# A nanobody against an RNA-binding protein from Thermoprotei

The surface this nanobody covers, on an RNA-binding protein from Thermoprotei, is made of short helices and their adjoining loops. It mixes hydrophobic side chains with glutamates, lysines and exposed backbone. A structure prediction model supplies every structure and judges every effect on binding, so nothing here is measured.

Target sequence: MRIHQEEGIQTQRCGETSKEKITEKIHGRADVNIGKKGVTQEVVDEIKKRLEKEGLLKIKINKNIYVQEGISIDEFARILAQKTDSEVIDIRGRTIIIAKRK

Starting nanobody: QVQLVESGGGLVQAGGSLRLSCAASRRIDSFYAMAWFRQAPGKEREFVAKIVMSSDTTTYGDSVKGRFTISRDKGKNTVYLQMDSLKPEDTAVYYCAAIEEIRGPPRPEYMQYWGQGTQVTVSS

This is the structural model for those sequences.
């Protein structure tokens, strides 16, 4: 297993680089913002499409969605992962990182 | 293809109780939430109660809070509305509804599936 340098060459990463990729996501911009309209089918479809291409997504959530529903961010994340057939990797504040289910 | 069927409505005296049932043709835990709404003659459909299927988190309309209780039985694939301390102003057709999307406000236009309704009449 090997980590490839950022020299513009498109390469496959092996499983050990998943930790580094997660760290990059934690510190990076959100890939998807879930706004006041909530988790519509359109949002679910977009997340599934991007997970298929990218494998790992950072999602920022408008707190009004889950606070008004009376559910925790943890429960929200679990429901979202179920709808998108993904796994929850990390939860911080109002962001979650999900990964494509293998 | 989703069918929701309400039952348990009827005529009851003020101060009395009723329990409404909503049976679903699909597993209720496949929905995000199920809810009860009601509509009195000449009025808009009003939110009554909601339950999130995965967590049993409940939300109530202000006019029924403390008097009504929403619950579910996964084994019977049914959602209930226990209505206590009934008042004449609770008279309405009560509708069961379900939604797969996570939405903020409990609005009728966000619900994806509806039952046909059951009449509740509270006499003074």
């Amino acid at each position: 297993m090997r980590i490839h340098q950022e020299e513009g060459i498109q390469t496959q990463r092996c499983g050990e680089t998943s930790k580094e990729k997660i760290t990059e996501k934690i510190h990076g911009r959100a890939d998807v913002n879930i706004g006041k309209k909530g988790v519509t089918q359109e949002v679910v479809d977009e997340i599934k499409k991007r997970l298929e291409k990218e494998g790992l997504l950072k999602i920022k959530i408008n707190k009004n969605i889950y606070v008004q529903e009376g559910i925790s961010i943890d429960e929200f994340a679990r429901i979202l992962a179920q709808k998108t057939d993904s796994e929850v990797i990390d939860i911080r504040g109002r962001t979650i990182i999900i990964a494509k289910r293998k | 293809q989703v069918q929701l069927v309400e039952s348990g409505g009827g005529l009851v005296q003020a101060g009395g109780s009723l329990r409404l049932s909503c049976a679903a043709s699909r597993r209720i835990d496949s929905f995000y939430a199920m809810a009860w709404f009601r509509q009195a003659p000449g009025k808009e459909r009003e939110f009554v109660a909601k339950i999130v299927m995965s967590s049993d988190t409940t939300t109530y309309g202000d006019s029924v809070k403390g008097r009504f209780t929403i619950s579910r039985d996964k084994g019977k694939n049914t959602v209930y509305l226990q209505m206590d301390s009934l008042k004449p102003e609770d008279t309405a057709v009560y509708y069961c509804a379900a939604i797969e999307e996570i939405r903020g406000p409990p609005r009728p236009e966000y619900m994806q599936y509806w039952g046909q309704g059951t009449q509740v009449t509270v006499s003074s």

Numbering runs sequentially along each chain, without an antibody scheme. Mutations are always in the binder, and each candidate is made from, and compared with, the incumbent: the best design so far.

## The target loops and E69

Candidate 1 combines Y32W, K50V and V52K. Binder Y32 in CDR1 hydrogen-bonds to target E69 and lies against it and I79; in CDR2, K50 forms a salt bridge with E69 and V52 rests on target I71. The combination is expected to reduce affinity greatly. The model cannot place it reliably, perhaps because E69 loses two polar partners while a charge arrives beside hydrophobic I71.

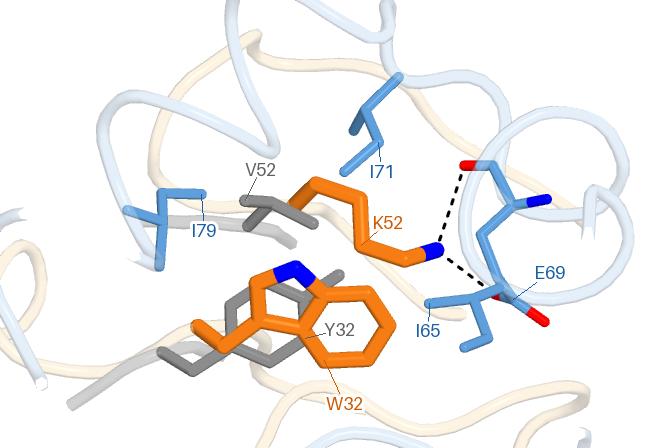
Y32W and V52K near target I65, E69, I71 and I79, with old side chains gray, new ones orange and target residues blue. Only one of the repeated predictions is pictured each time, with dashes for its possible hydrogen bonds; the text goes by what most predictions agree on, which may be fewer bonds.

Candidate 2 is E101D in CDR3, where the glutamate lies against target T40 and hydrogen-bonds to the backbone of Q41. By the model, it is less likely to bind, and its position is uncertain. Aspartate keeps the charge but may be too short to reach that backbone.

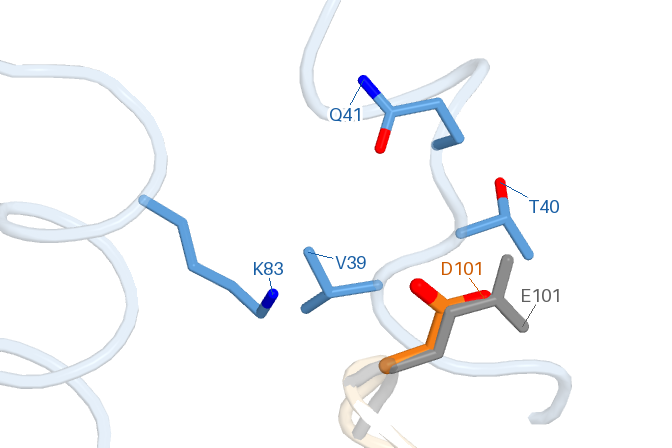
E101D beside target V39, T40, Q41 and K83.

Candidate 3, R103H, changes a CDR3 arginine that only grazes target K37, T40 and E69. A large drop in affinity is expected, and no dependable binding arrangement emerges. Such light contacts do not explain the size of the loss.

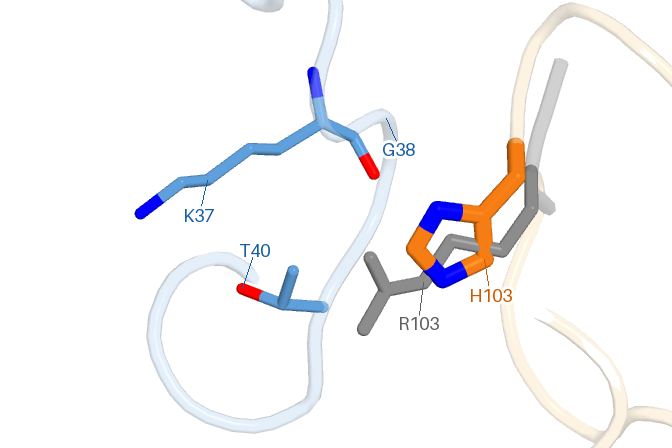
R103H beside target K37, G38 and T40.

Candidate 4 makes K50N, V52W and T57H. Besides the K50 bridge and the V52 contact, this involves binder T57, which touches target G70 and hydrogen-bonds to its backbone. The model finds it far less likely to bind and gives no clear placement. Lost charge and added bulk are both plausible causes.

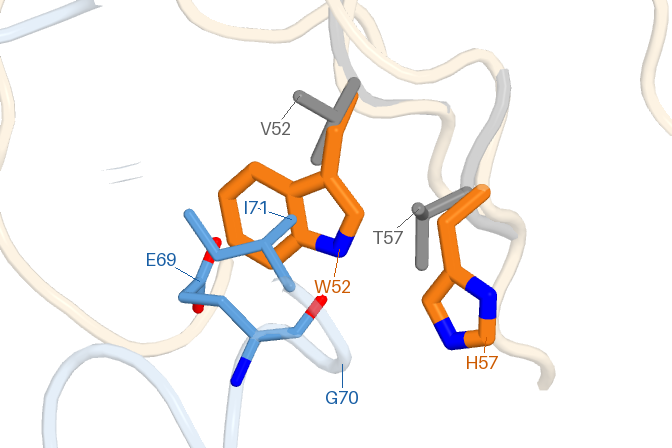
T57H and V52W, laid onto the incumbent's pose, near target E69, G70 and I71.

Candidate 5, R103T, puts a short polar residue at the arginine that brushes target K37, T40 and E69. It is expected to reduce affinity sharply, leaving the complex ill defined. Like histidine, threonine lacks arginine's reach and dependable positive charge, either of which may matter near acidic E69.

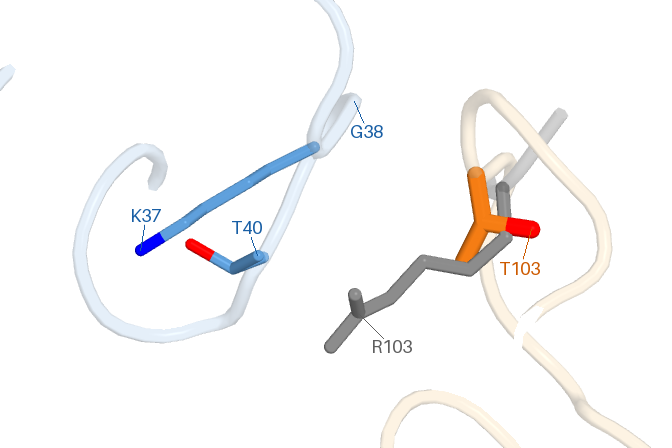
R103T near target K37, G38 and T40.

## CDR3 between target V39 and K83

Candidate 6 is E100N, at a residue whose backbone hydrogen-bonds to target K83. This mutation is expected to enhance affinity greatly, and the candidate becomes the incumbent. The backbone bond remains. Nearby, binder I102 trades contact with target I79 for E69, and the backbone of binder G104 gains a hydrogen bond to E69. Removing a negative charge may help the loop settle against a surface bearing several glutamates.

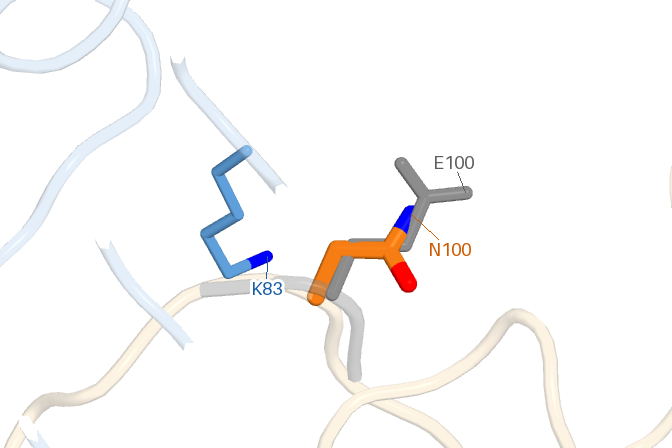
E100N beside target K83.

Candidate 7, E101Q, removes the next charge along, from the side chain that meets target T40 and the Q41 backbone. By the model it is much less likely to bind, with no trustworthy placement. Glutamine has the length and aspartate the charge, so this position seems to need both, though the contacts do not show why charge matters.

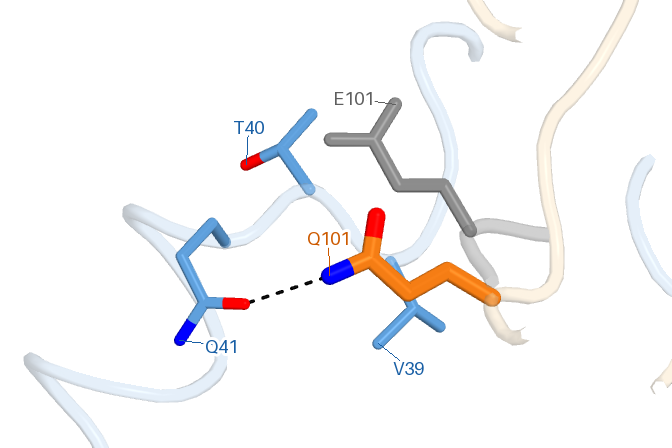
E101Q beside target V39, T40 and Q41.

Candidate 8 pairs Y32N with I102V. Binder Y32 bonds to target E69 and covers it and I79; I102 shares a backbone-to-backbone hydrogen bond with target V39 and nestles against V39, E69 and F76. Together they are expected to reduce affinity substantially. N32 keeps the hydrogen bond but loses the ring's packing, V102 keeps the same partners, and binder V52 gains contact with target I71. Two smaller side chains probably bury less surface, but neither is tested alone.

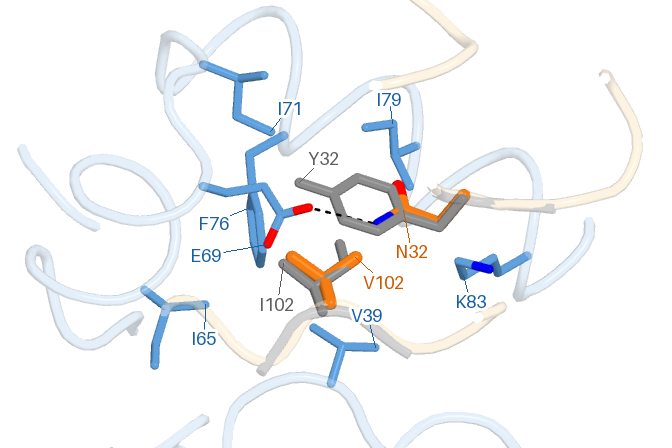
I102V and Y32N among target V39, I65, E69, I71, F76, I79 and K83.

## The target segment from Q68 to I71

Candidate 9 is V52T; in the incumbent, the valine only brushes target E69 and I71. The model rates it less likely to bind. Threonine makes no lasting contact, and since it resembles valine in shape, its hydroxyl may be what suits this spot poorly.

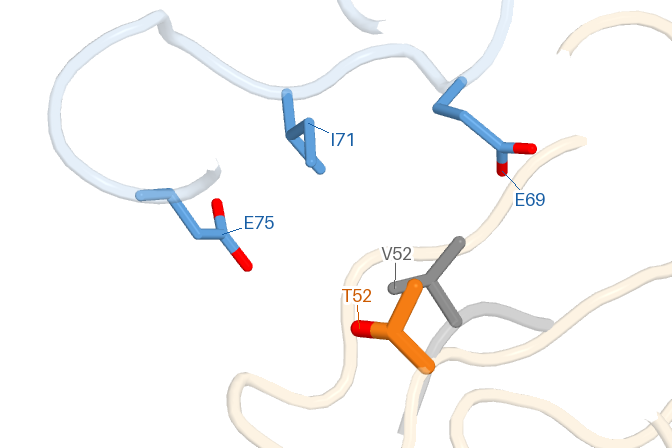
V52T near target E69, I71 and E75.

Candidate 10, V52F, enlarges that same valine at the edge of target E69 and I71. Affinity is expected to fall steeply, and the model settles on no firm arrangement. The ring may not fit; together with threonine, it suggests a preference for something small and nonpolar.

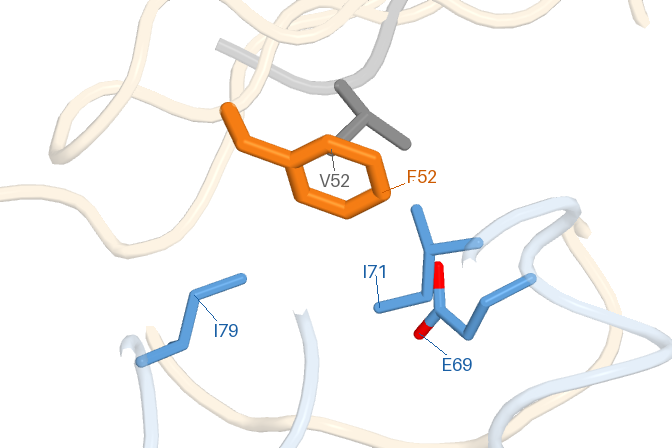
V52F near target E69, I71 and I79.

Candidate 11, G104F, replaces the CDR3 glycine whose backbone bonds to target E69. By the model, binding becomes far less likely. F104 touches target Q68 and binder T57 regains its bond to the G70 backbone, but both G104's bond and I102's contact with E69 disappear. Glycine probably permits a close approach or backbone shape that phenylalanine cannot.

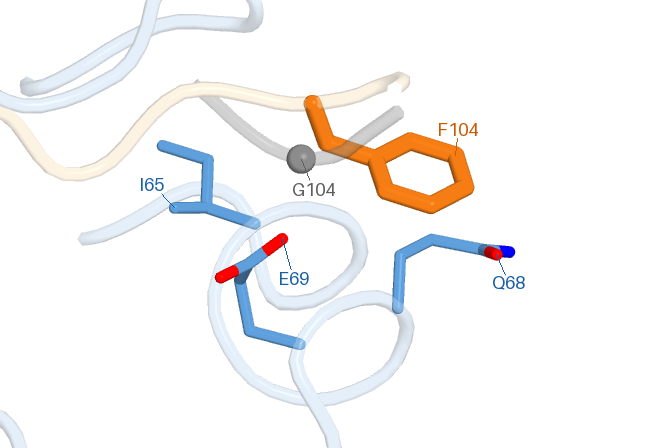
G104F near target I65, Q68 and E69.

Candidate 12 brings together K50R, N100S and I102F. The old residues supply the bridge to target E69, a backbone bond to K83, and the fit against V39, E69 and F76, respectively. A large reduction in affinity is expected, with no credible complex to inspect. Crowding at 102 or altered bridge geometry could be responsible, but the three effects cannot be separated.

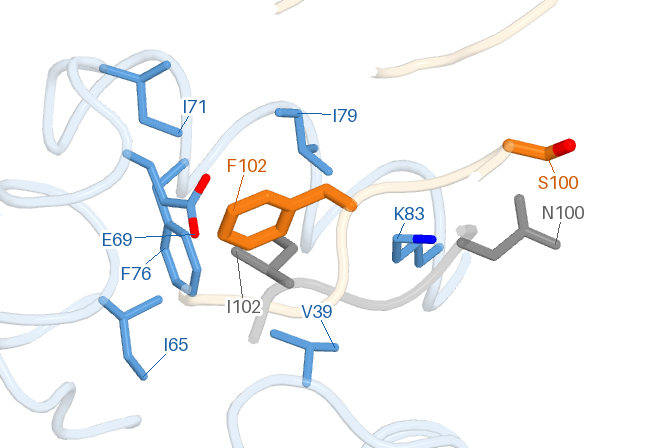
I102F and N100S among target V39, I65, E69, I71, F76, I79 and K83.

## The helix bearing target E75 and I79

Candidate 13 combines F31L and S55Y. Binder F31 has no persistent target contact, while the backbone of S55 in CDR2 hydrogen-bonds to target E75. The pair is more likely to bind, by the model, and becomes the incumbent. L31 stays clear of the target, and Y55 lies across E75 and I79. Binder V52 and T57 gain contact with target I71, and S54 exchanges its bond to E75 for contact with I79. Broader nonpolar packing is a reasonable explanation, although F31L may contribute indirectly.

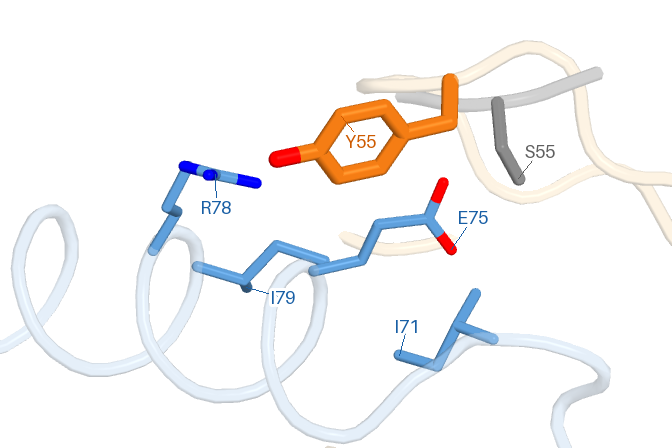
S55Y near target I71, E75, R78 and I79.

Candidate 14 makes D29S, Y55I and P105K. Binder D29 holds no regular contact, Y55 covers target E75 and I79, and P105 leans on target Q68. The set is expected to enhance affinity and is carried forward. S29 remains free, I55 meets target I71 and E75, and the K105 backbone bonds to Q68. The backbone of binder S30 gains a bond to target K83, while V52 and S54 lose their packing against I71 and I79. Replacing proline frees a backbone NH, and the higher net charge may suit the target's glutamates, but no single mutation can take the credit.

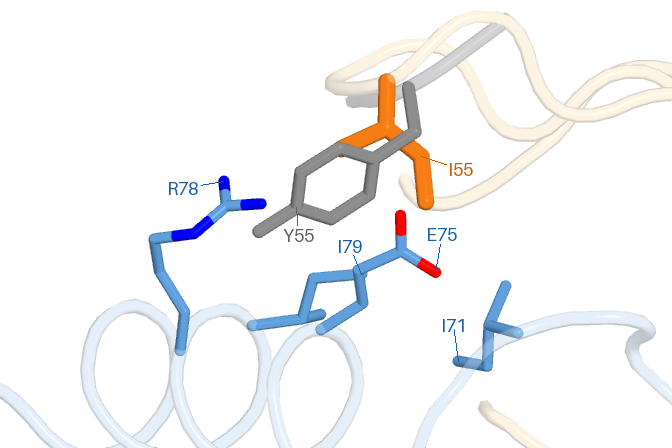
Y55I near target I71, E75, R78 and I79.

## Target E69 and the neighbouring helix

Candidate 15, K50E, reverses the charge of the lysine bridged to target E69. The model makes it far less likely to bind and cannot position it with confidence. Two carboxylates would probably repel, and this lone mutation supports a role for the bridge.

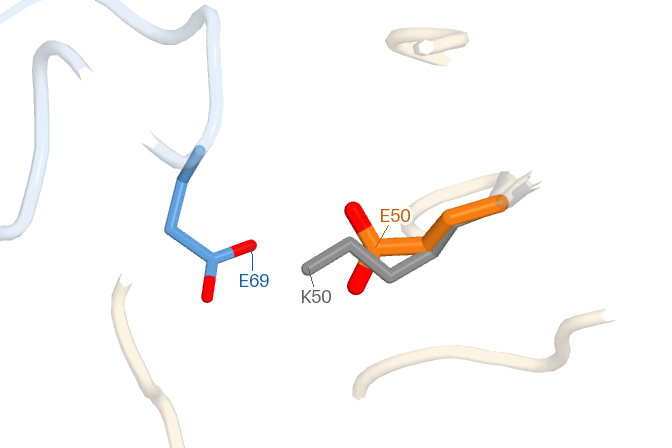
K50E, laid onto the incumbent's pose, beside target E69.

Candidate 16 combines Y32F, S54V and P106I. Binder Y32 bonds to target E69 and touches it and I79, S54 skims I79, and P106 makes no consistent contact. These changes are expected to reduce affinity greatly. F32 contacts target E69, I71 and I79, V54 meets I79, and I106 stays away. The hydrogen bonds from position 32 to E69 and from binder K105 to Q68 are gone, which may outweigh the added packing.

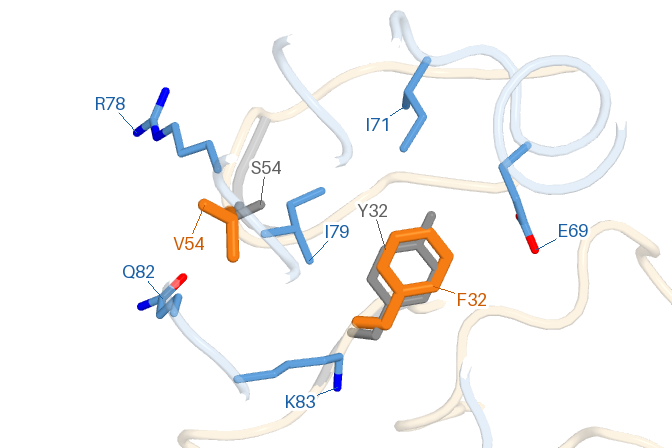
Y32F and S54V near target E69, I71, R78, I79, Q82 and K83.

## The whole interface

The best design is candidate 14, which differs from the start by D29S, F31L, S55I, E100N and P105K. Its interface is modelled with confidence, and it is expected to have much higher affinity than the starting nanobody.

Final nanobody: QVQLVESGGGLVQAGGSLRLSCAASRRISSLYAMAWFRQAPGKEREFVAKIVMSIDTTTYGDSVKGRFTISRDKGKNTVYLQMDSLKPEDTAVYYCAAINEIRGKPRPEYMQYWGQGTQVTVSS

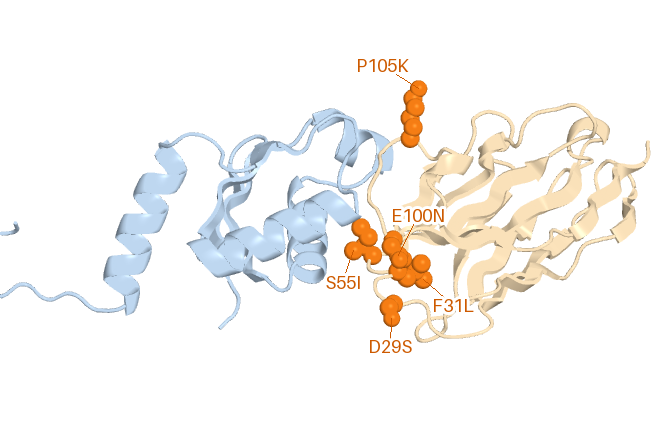
The final complex, with the target pale blue, the binder pale orange and side chains that differ from the start as orange spheres.

The predictions favor a binder that surrounds target E69 with a lysine at 50, a tyrosine at 32 offering both ring and hydroxyl, and the backbone of residues 103 and 104. In CDR3 they favor neutral asparagine at 100, glutamate at 101 despite nearby target E42, isoleucine at 102 against target V39 and F76, and glycine at 104. Arginine is preferred at 103, where it finally bonds to the target K37 backbone. In CDR2 they favor small, nonpolar valine at 52 and, less certainly, a hydrophobic residue at 55 beside target I71 and E75.

They disfavor an acid at 50, bulk at 52 or 104, a hydroxyl at 52, shorter residues at 103, and even conservative swaps at 101. Extra hydrophobic contact does not appear to compensate for losing the hydrogen bonds around target E69.